A methionine, long, flexible and tipped with a greasy sulfur-containing group, sits in a helix of our target, a periplasmic protein from Neisseriaceae. The site around it combines that helix with a stretch of strand near the end of the chain. The starting design is a helical minibinder of 69 residues that has no reliably predicted position on the target. All structures and binding effects here are computed, not measured, and may be mistaken.

Target sequence: MNKKTALLAALALTAAVHTASAKDIKIQENSAGLDETLTQNLANTAVSMGVKEPLTIKKSGDGVSISGSNATRCNIKLNDGKIAGVSCK

Starting binder: SMTMFELLVQNMDPKDFESFLKNASRPELAAFVRSFRRAKGIPLDPAKVDENGEEDKRIMLETFKRAKQ

Computed backbone of the complex, before any changes:
């Protein structure tokens, strides 16, 4: 029959943890040393361009390189904490 | 969740965004146009989109500058 009890338990746990879980991007490694807000924005940018979670964020030249579980990889150039360029392949 | 267009509005100066649009590859621009349509609800008719996308770039840059104000 239906998994009503399992579904209710999953919804209850999800509601107890957070109300909008889609905003949290899984990052398995972050060695770039950037502030939390900028890191979150860079991660969201990479996911929007097709990088799949979980993410690996590393310092690369003037910015960061972001890769994940698929072949797509992004290089994001930074200048004084602002995004100066985005290139994803 | 915040779209890529909204993130770039918050994190890029308009001149850097213009350079991004000028230098983006076709796949990068396509991914960004999808994000832009979601963020602003502006339909781009695939049958009427210029092959080089100059009008699309102009509209996106103008919208970006207005959002920054």
């Amino acid at each position: 029959m239906n998994k009503k009890t399992a579904l209710l338990a999953a919804l209850a746990l999800t509601a107890a943890v957070h109300t909008a879980s889609a905003k949290d991007i899984k990052i398995q490694e972050n060695s770039a040393g950037l502030d939390e807000t900028l890191t979150q924005n860079l991660a969201n940018t990479a996911v929007s361009m097709g990088v799949k979670e979980p993410l690996t964020i590393k310092k690369s030249g003037d910015g960061v390189s972001i890769s994940g579980s698929n072949a797509t990889r992004c290089n994001i150039k930074l200048n004084d904490g602002k995004i100066a360029g985005v290139s994803c392949k | 969740s915040m779209t890529m267009f909204e993130l770039l509005v918050q994190n890029m100066d308009p001149k850097d965004f213009e350079s991004f649009l000028k230098n983006a590859s076709r796949p990068e621009l396509a991914a960004f146009v999808r994000s832009f349509r979601r963020a602003k609800g502006i339909p781009l008719d695939p049958a009427k989109v210029d092959e080089n996308g100059e009008e699309d770039k102009r509209i996106m840059l103008e919208t970006f500058k207005r959002a920054k104000q």

Each round mutates the parent, meaning the best binder so far, and is compared with it.

Round 1 is S1P+T63H, and the variant is predicted to bind much as the parent does. Neither the proline at the binder's tip nor the histidine in its fourth helix makes lasting contact with the target. The starting design remains the parent.

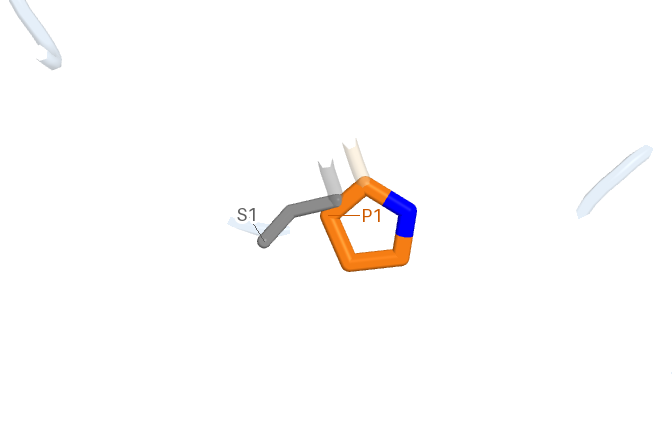
S1P, with the old binder laid onto the new pose and no target residue near enough to draw; in the close-ups, old side chains are gray, new ones orange and target residues blue. Dashes in these pictures mark polar contacts in a single prediction; the text follows the consensus of the predictions, so the two can differ.

In round 2, when you put L7F+E28A into the binder, predicted affinity rises sharply. The binder now has a defined pose. F7, in its first helix, nestles among target L38, N41, L42 and I83, while A28, in its third helix, rests against target C88. An aromatic ring offers a broad face to this largely hydrophobic patch, and alanine avoids the cost of burying a charge. Either or both could explain the gain. This variant becomes the parent.

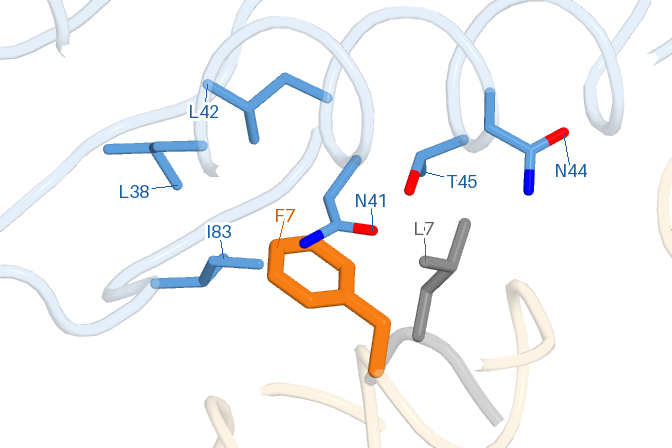
L7F beside target L38, N41, L42, N44, T45 and I83.

Round 3 tries A28F, which seems to hurt modelled binding badly. Where the alanine fitted against target C88, the phenylalanine leaves the binder without a dependable pose. Both side chains are hydrophobic, so the likely trouble is size: the ring may not fit between the two proteins.

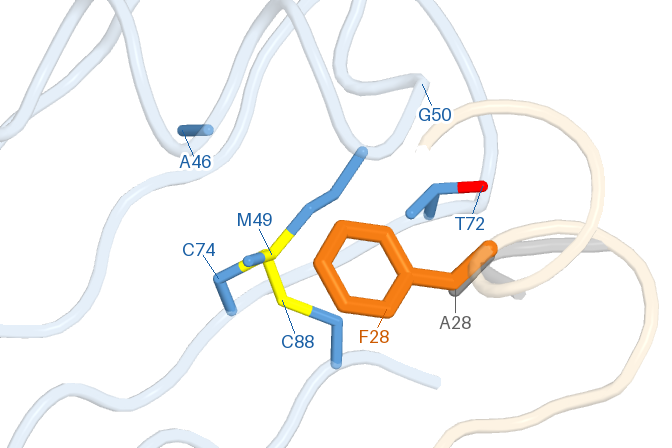
A28F laid onto the parent's pose, near target A46, M49, G50, T72, C74 and C88.

For round 4, S1Q+F32L, predicted binding moves downward. Binder position 1 only trades a glancing touch of target K23 for one of T19. In the third helix, L32 still meets target M49, but the backbone hydrogen bond between F32 and target S48 is gone, as are binder S35's hydrogen bond and packing with S48. The smaller leucine may seat this helix differently, though its effect is not separated from that of S1Q.

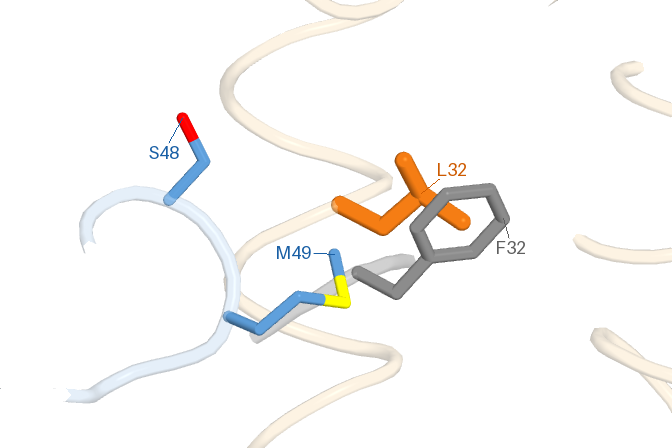
F32L beside target S48 and M49.

With F7Q+Q10L in round 5, predicted binding weakens greatly. The variant no longer settles in one place. Both mutations lie in the first helix, where Q10 only brushed target K82 but F7 filled the patch around target L38, L42 and I83. Putting a polar amide in place of that ring is the more plausible cause, although the leucine may contribute.

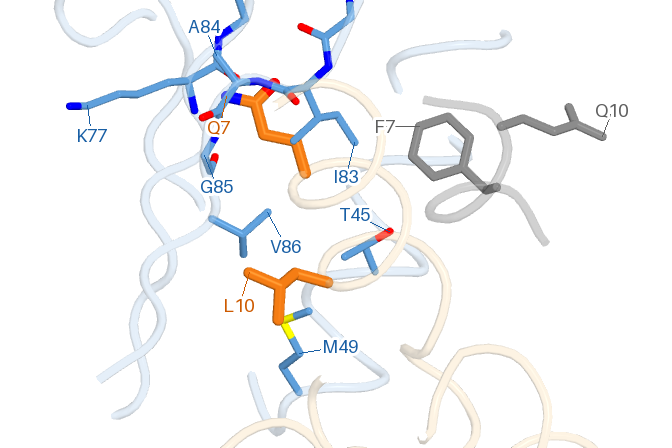
F7Q+Q10L laid onto the parent's pose, with target residues including T45, M49, K82, I83 and V86.

Round 6 brings S1R+N23K, and the variant is expected to bind more loosely. Whereas S1 only skimmed target K23, R1 lies against target K23 and Q40 and forms a salt bridge with D24. Binder position 23, in the second helix, stays off the target. Binder M4 gains contact with target M49, while S35 loses its hold on target S48. An attractive new salt bridge, perhaps worth little on a mobile chain end, does not guarantee a better design.

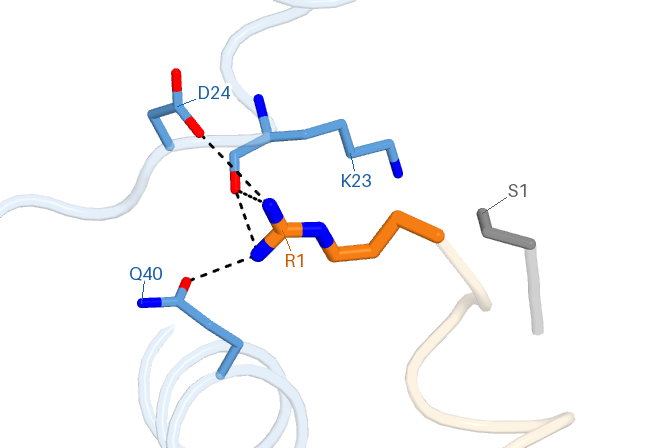
S1R beside target K23, D24 and Q40.

Put L8Y+F20Y into the binder in round 7, and computed affinity falls steeply. L8 only grazed the target, whereas Y8 lies against target T45 and hydrogen bonds to it. In the second helix, F20 touched target M49 and V86; Y20 keeps M49 but leaves V86 for a hydrogen bond with S48. The whole pose shifts, with binder F7 losing target L42 and binder A28 losing C88. The new hydroxyls find partners, apparently at the expense of a better hydrophobic fit.

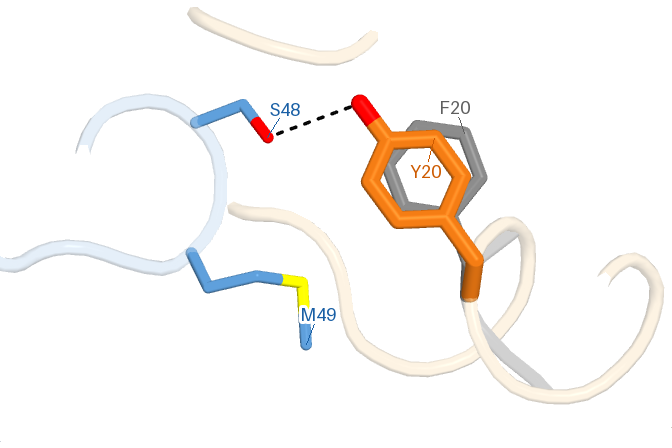
F20Y near target S48 and M49, with the old binder laid onto the new pose.

The F7Y+L8I pair in round 8 appears to do serious damage to predicted binding. No convincing pose remains. Tyrosine adds a hydroxyl to the ring that sat by target L38 and L42, and isoleucine brings a branch close to the helix backbone where L8 lightly touched target T45, M49 and I83. Either could disturb the seating of the first helix.

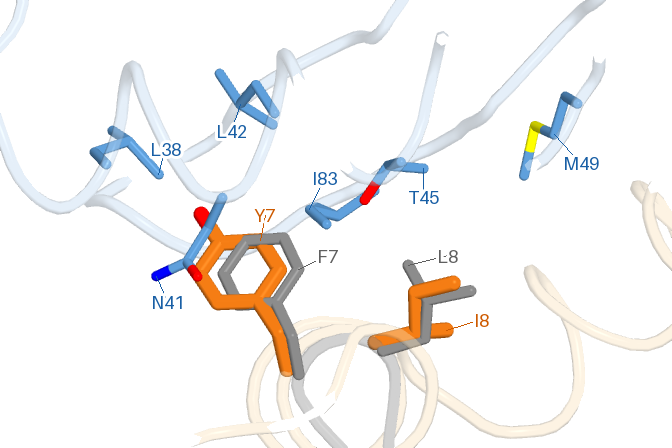
F7Y+L8I laid onto the parent's pose, near target L38, N41, L42, T45, M49 and I83.

For S1T+N11L in round 9, the predicted direction is steeply downward. The binder loses its defined placement. S1 had little contact to give up, but N11, at the end of the first helix, lay against target I83 and shared a backbone hydrogen bond with it. Leucine has the same backbone groups, so if it is responsible, it probably acts by changing the local shape or fit.

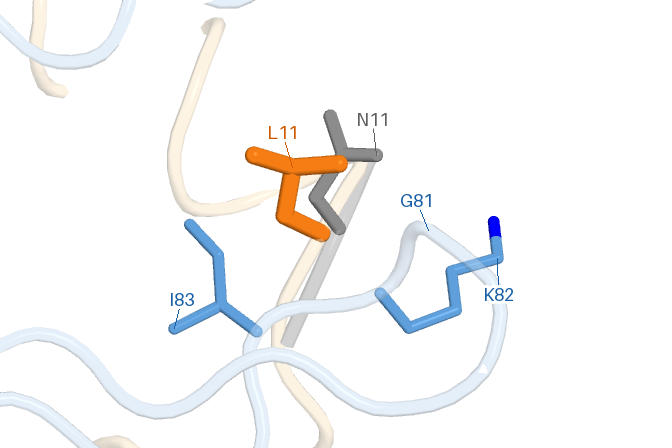
N11L laid onto the parent's pose, near target G81, K82 and I83.

With F7Y+A31G in round 10, modelled binding becomes much weaker. Y7 keeps target N41 and I83 but loses L38 and L42, consistent with a hydroxyl being unwelcome among leucines. In the third helix, A31 rested against target M49, while G31 merely skims S48; glycine removes a methyl group and tends to loosen helices. Binder N11 also loses its packing with target I83, and a new hydrogen bond from binder S25 to the target C88 backbone does not compensate.

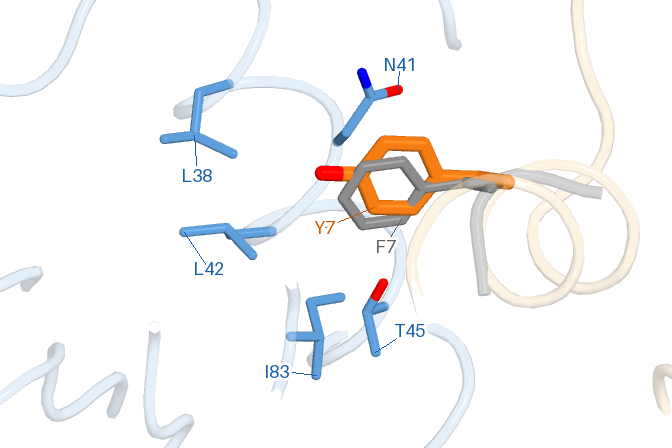
F7Y beside target L38, N41, L42, T45 and I83.

Round 11 combines M12L+A28F, giving a binder predicted to hold the target far more loosely. It has no trustworthy pose. M12, in the loop after the first helix, had lain against target I83 and V86. Because A28F did similar harm alone in round 3, we learn little about leucine at position 12.

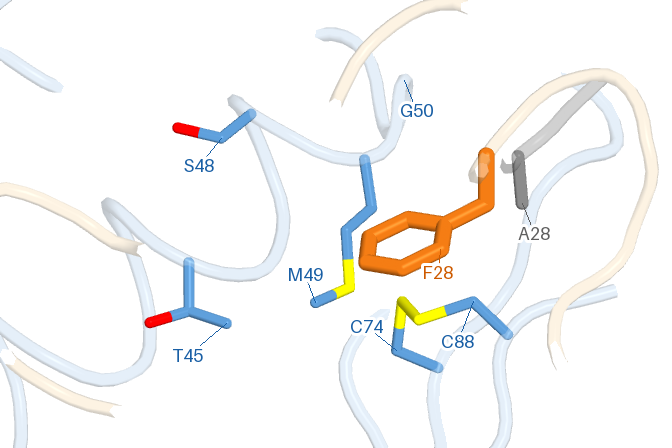
A28F laid onto the parent's pose, near target T45, S48, M49, G50, C74 and C88.

When M12I goes in alone in round 12, predicted affinity drops sharply. The pose that placed M12 against target I83 and V86 is no longer dependable. Isoleucine is hydrophobic too, but it is shorter and branches next to the backbone. Methionine's reach and flexibility probably let it follow the target strand in a way isoleucine cannot.

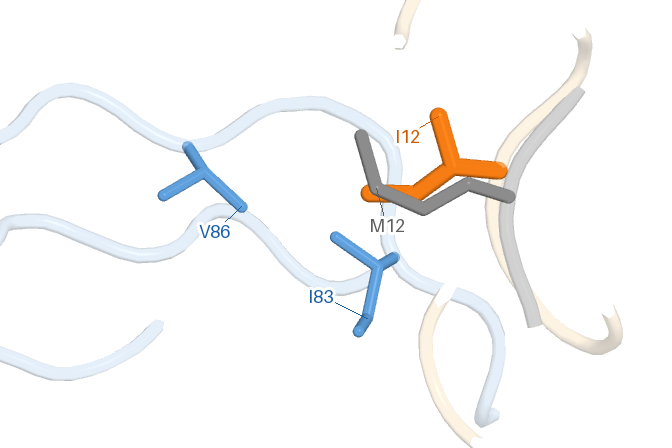
M12I laid onto the parent's pose, near target I83 and V86.

Round 13's N23Y looks very harmful to computed binding. The binder's placement becomes uncertain even though N23 had no persistent contact with the target. The contacts do not explain this, and an effect on the binder's own fold is only a guess.

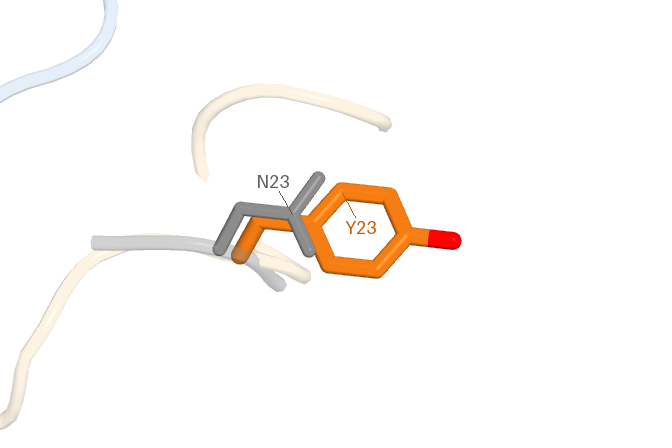
N23Y, with no target residue near enough to draw.

For P27N in round 14, predicted binding moves strongly upward. Neither residue at this position in the third helix keeps contact with the target. Elsewhere, binder M4 gains target M49 and binder M12 gains G85, while A28 leaves target C88 and S35 leaves S48. Replacing proline frees the backbone and restores an amide hydrogen, which may let the helices settle differently. Notice that the S35 contacts also vanished in rounds 4 and 6, so their loss alone is a poor guide. This variant becomes the parent.

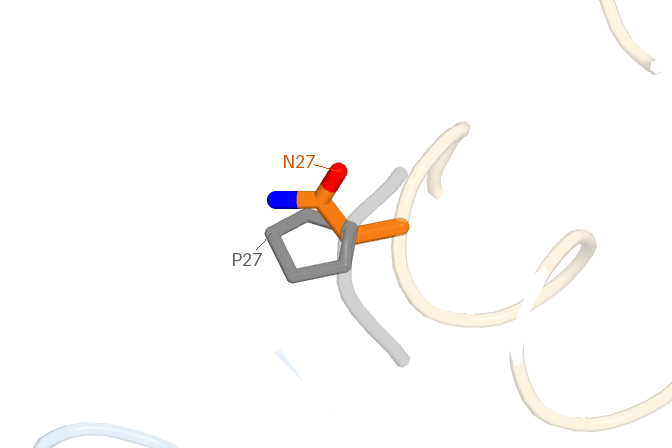
P27N, with no target residue near enough to draw.

With F20S+A31V in round 15, expected binding weakens markedly. S20 hydrogen bonds to the backbone of target V86 but gives up the ring's packing against M49 and V86. V31 touches target M49 as alanine did. Losing the large hydrophobic side chain is the likelier cause, though valine could also strain the helix.

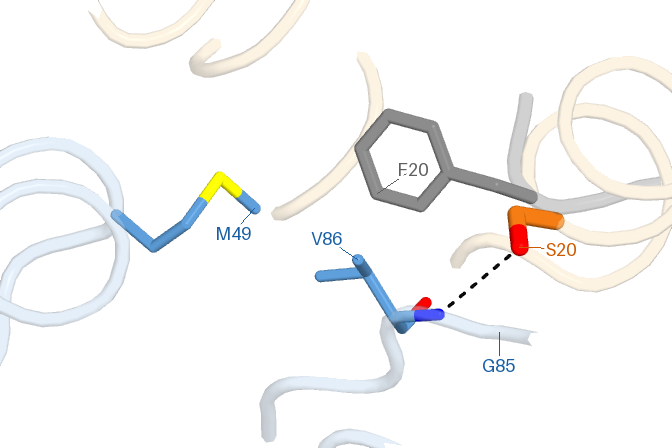
F20S beside target M49, G85 and V86.

Round 16 introduces S25T+K40T, and the variant is predicted to bind more tightly. In the loop before the third helix, S25 grazed target C88, and T25 grazes both C88 and K89. Binder position 40 stays away from the target, and binder N11 loses its packing with target I83. These small changes do not clearly explain the gain or assign it to either threonine. Both are carried into the new parent.

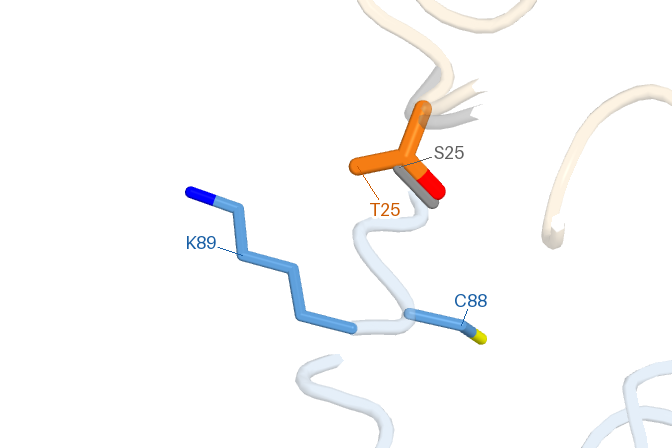
S25T beside target C88 and K89.

Put M2Y+F32Y into the binder in round 17, and predicted affinity falls a long way. No reliable pose survives. M2, near the binder's tip, had a hydrogen bond from its backbone to target N44, and F32 lay against target M49. A hydroxyl beside that methionine may be unfavorable, or the bulky Y2 may disturb the tip; the pair cannot tell us which.

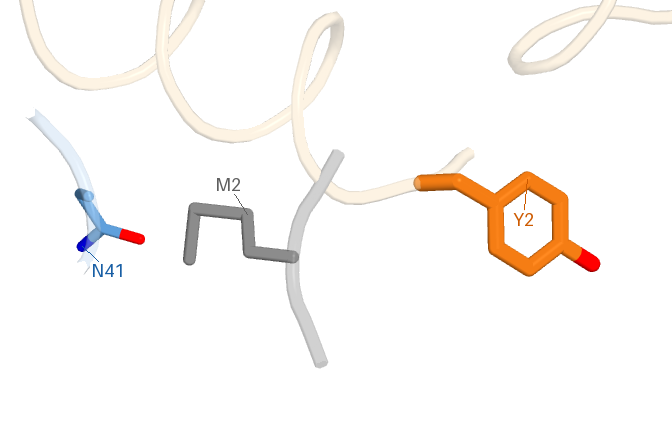
M2Y laid onto the parent's pose, near target N41.

The best design is the round 16 variant, carrying L7F+S25T+P27N+E28A+K40T. It has a confidently modelled interface and is predicted to bind far better than the start.

Final binder: SMTMFEFLVQNMDPKDFESFLKNATRNALAAFVRSFRRATGIPLDPAKVDENGEEDKRIMLETFKRAKQ

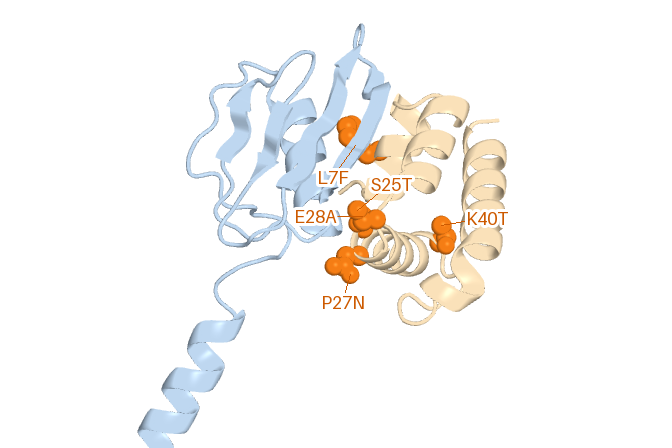
The final complex, with the target pale blue, the binder pale orange and side chains that differ from the start shown as orange spheres.

The predictions favor a binder that covers two neighboring hydrophobic areas. Target M49 is surrounded by binder M4, F20, A31 and F32, with F20 also reaching target V86. The patch at target L38, N41, L42 and I83 takes binder F7. Phenylalanine is the preferred side chain at 7, 20 and 32, and alanine at 31, although their alternatives were all tried alongside other mutations. Along the target strand, binder position 12 favors flexible methionine over isoleucine, lying against I83 and G85. Polar contacts border this core: the backbone of binder M2 bonds to target N44, the backbone of N11 pairs with that of target I83, and binder D13 forms a salt bridge with target K82, while D16 rests against target A84.

The predictions also favor a small residue at binder position 28 and asparagine over proline at 27. They argue against bulky rings at 23 or 28, against adding hydroxyls to the interface phenylalanines, and against trading hydrophobic fit for an extra hydrogen bond.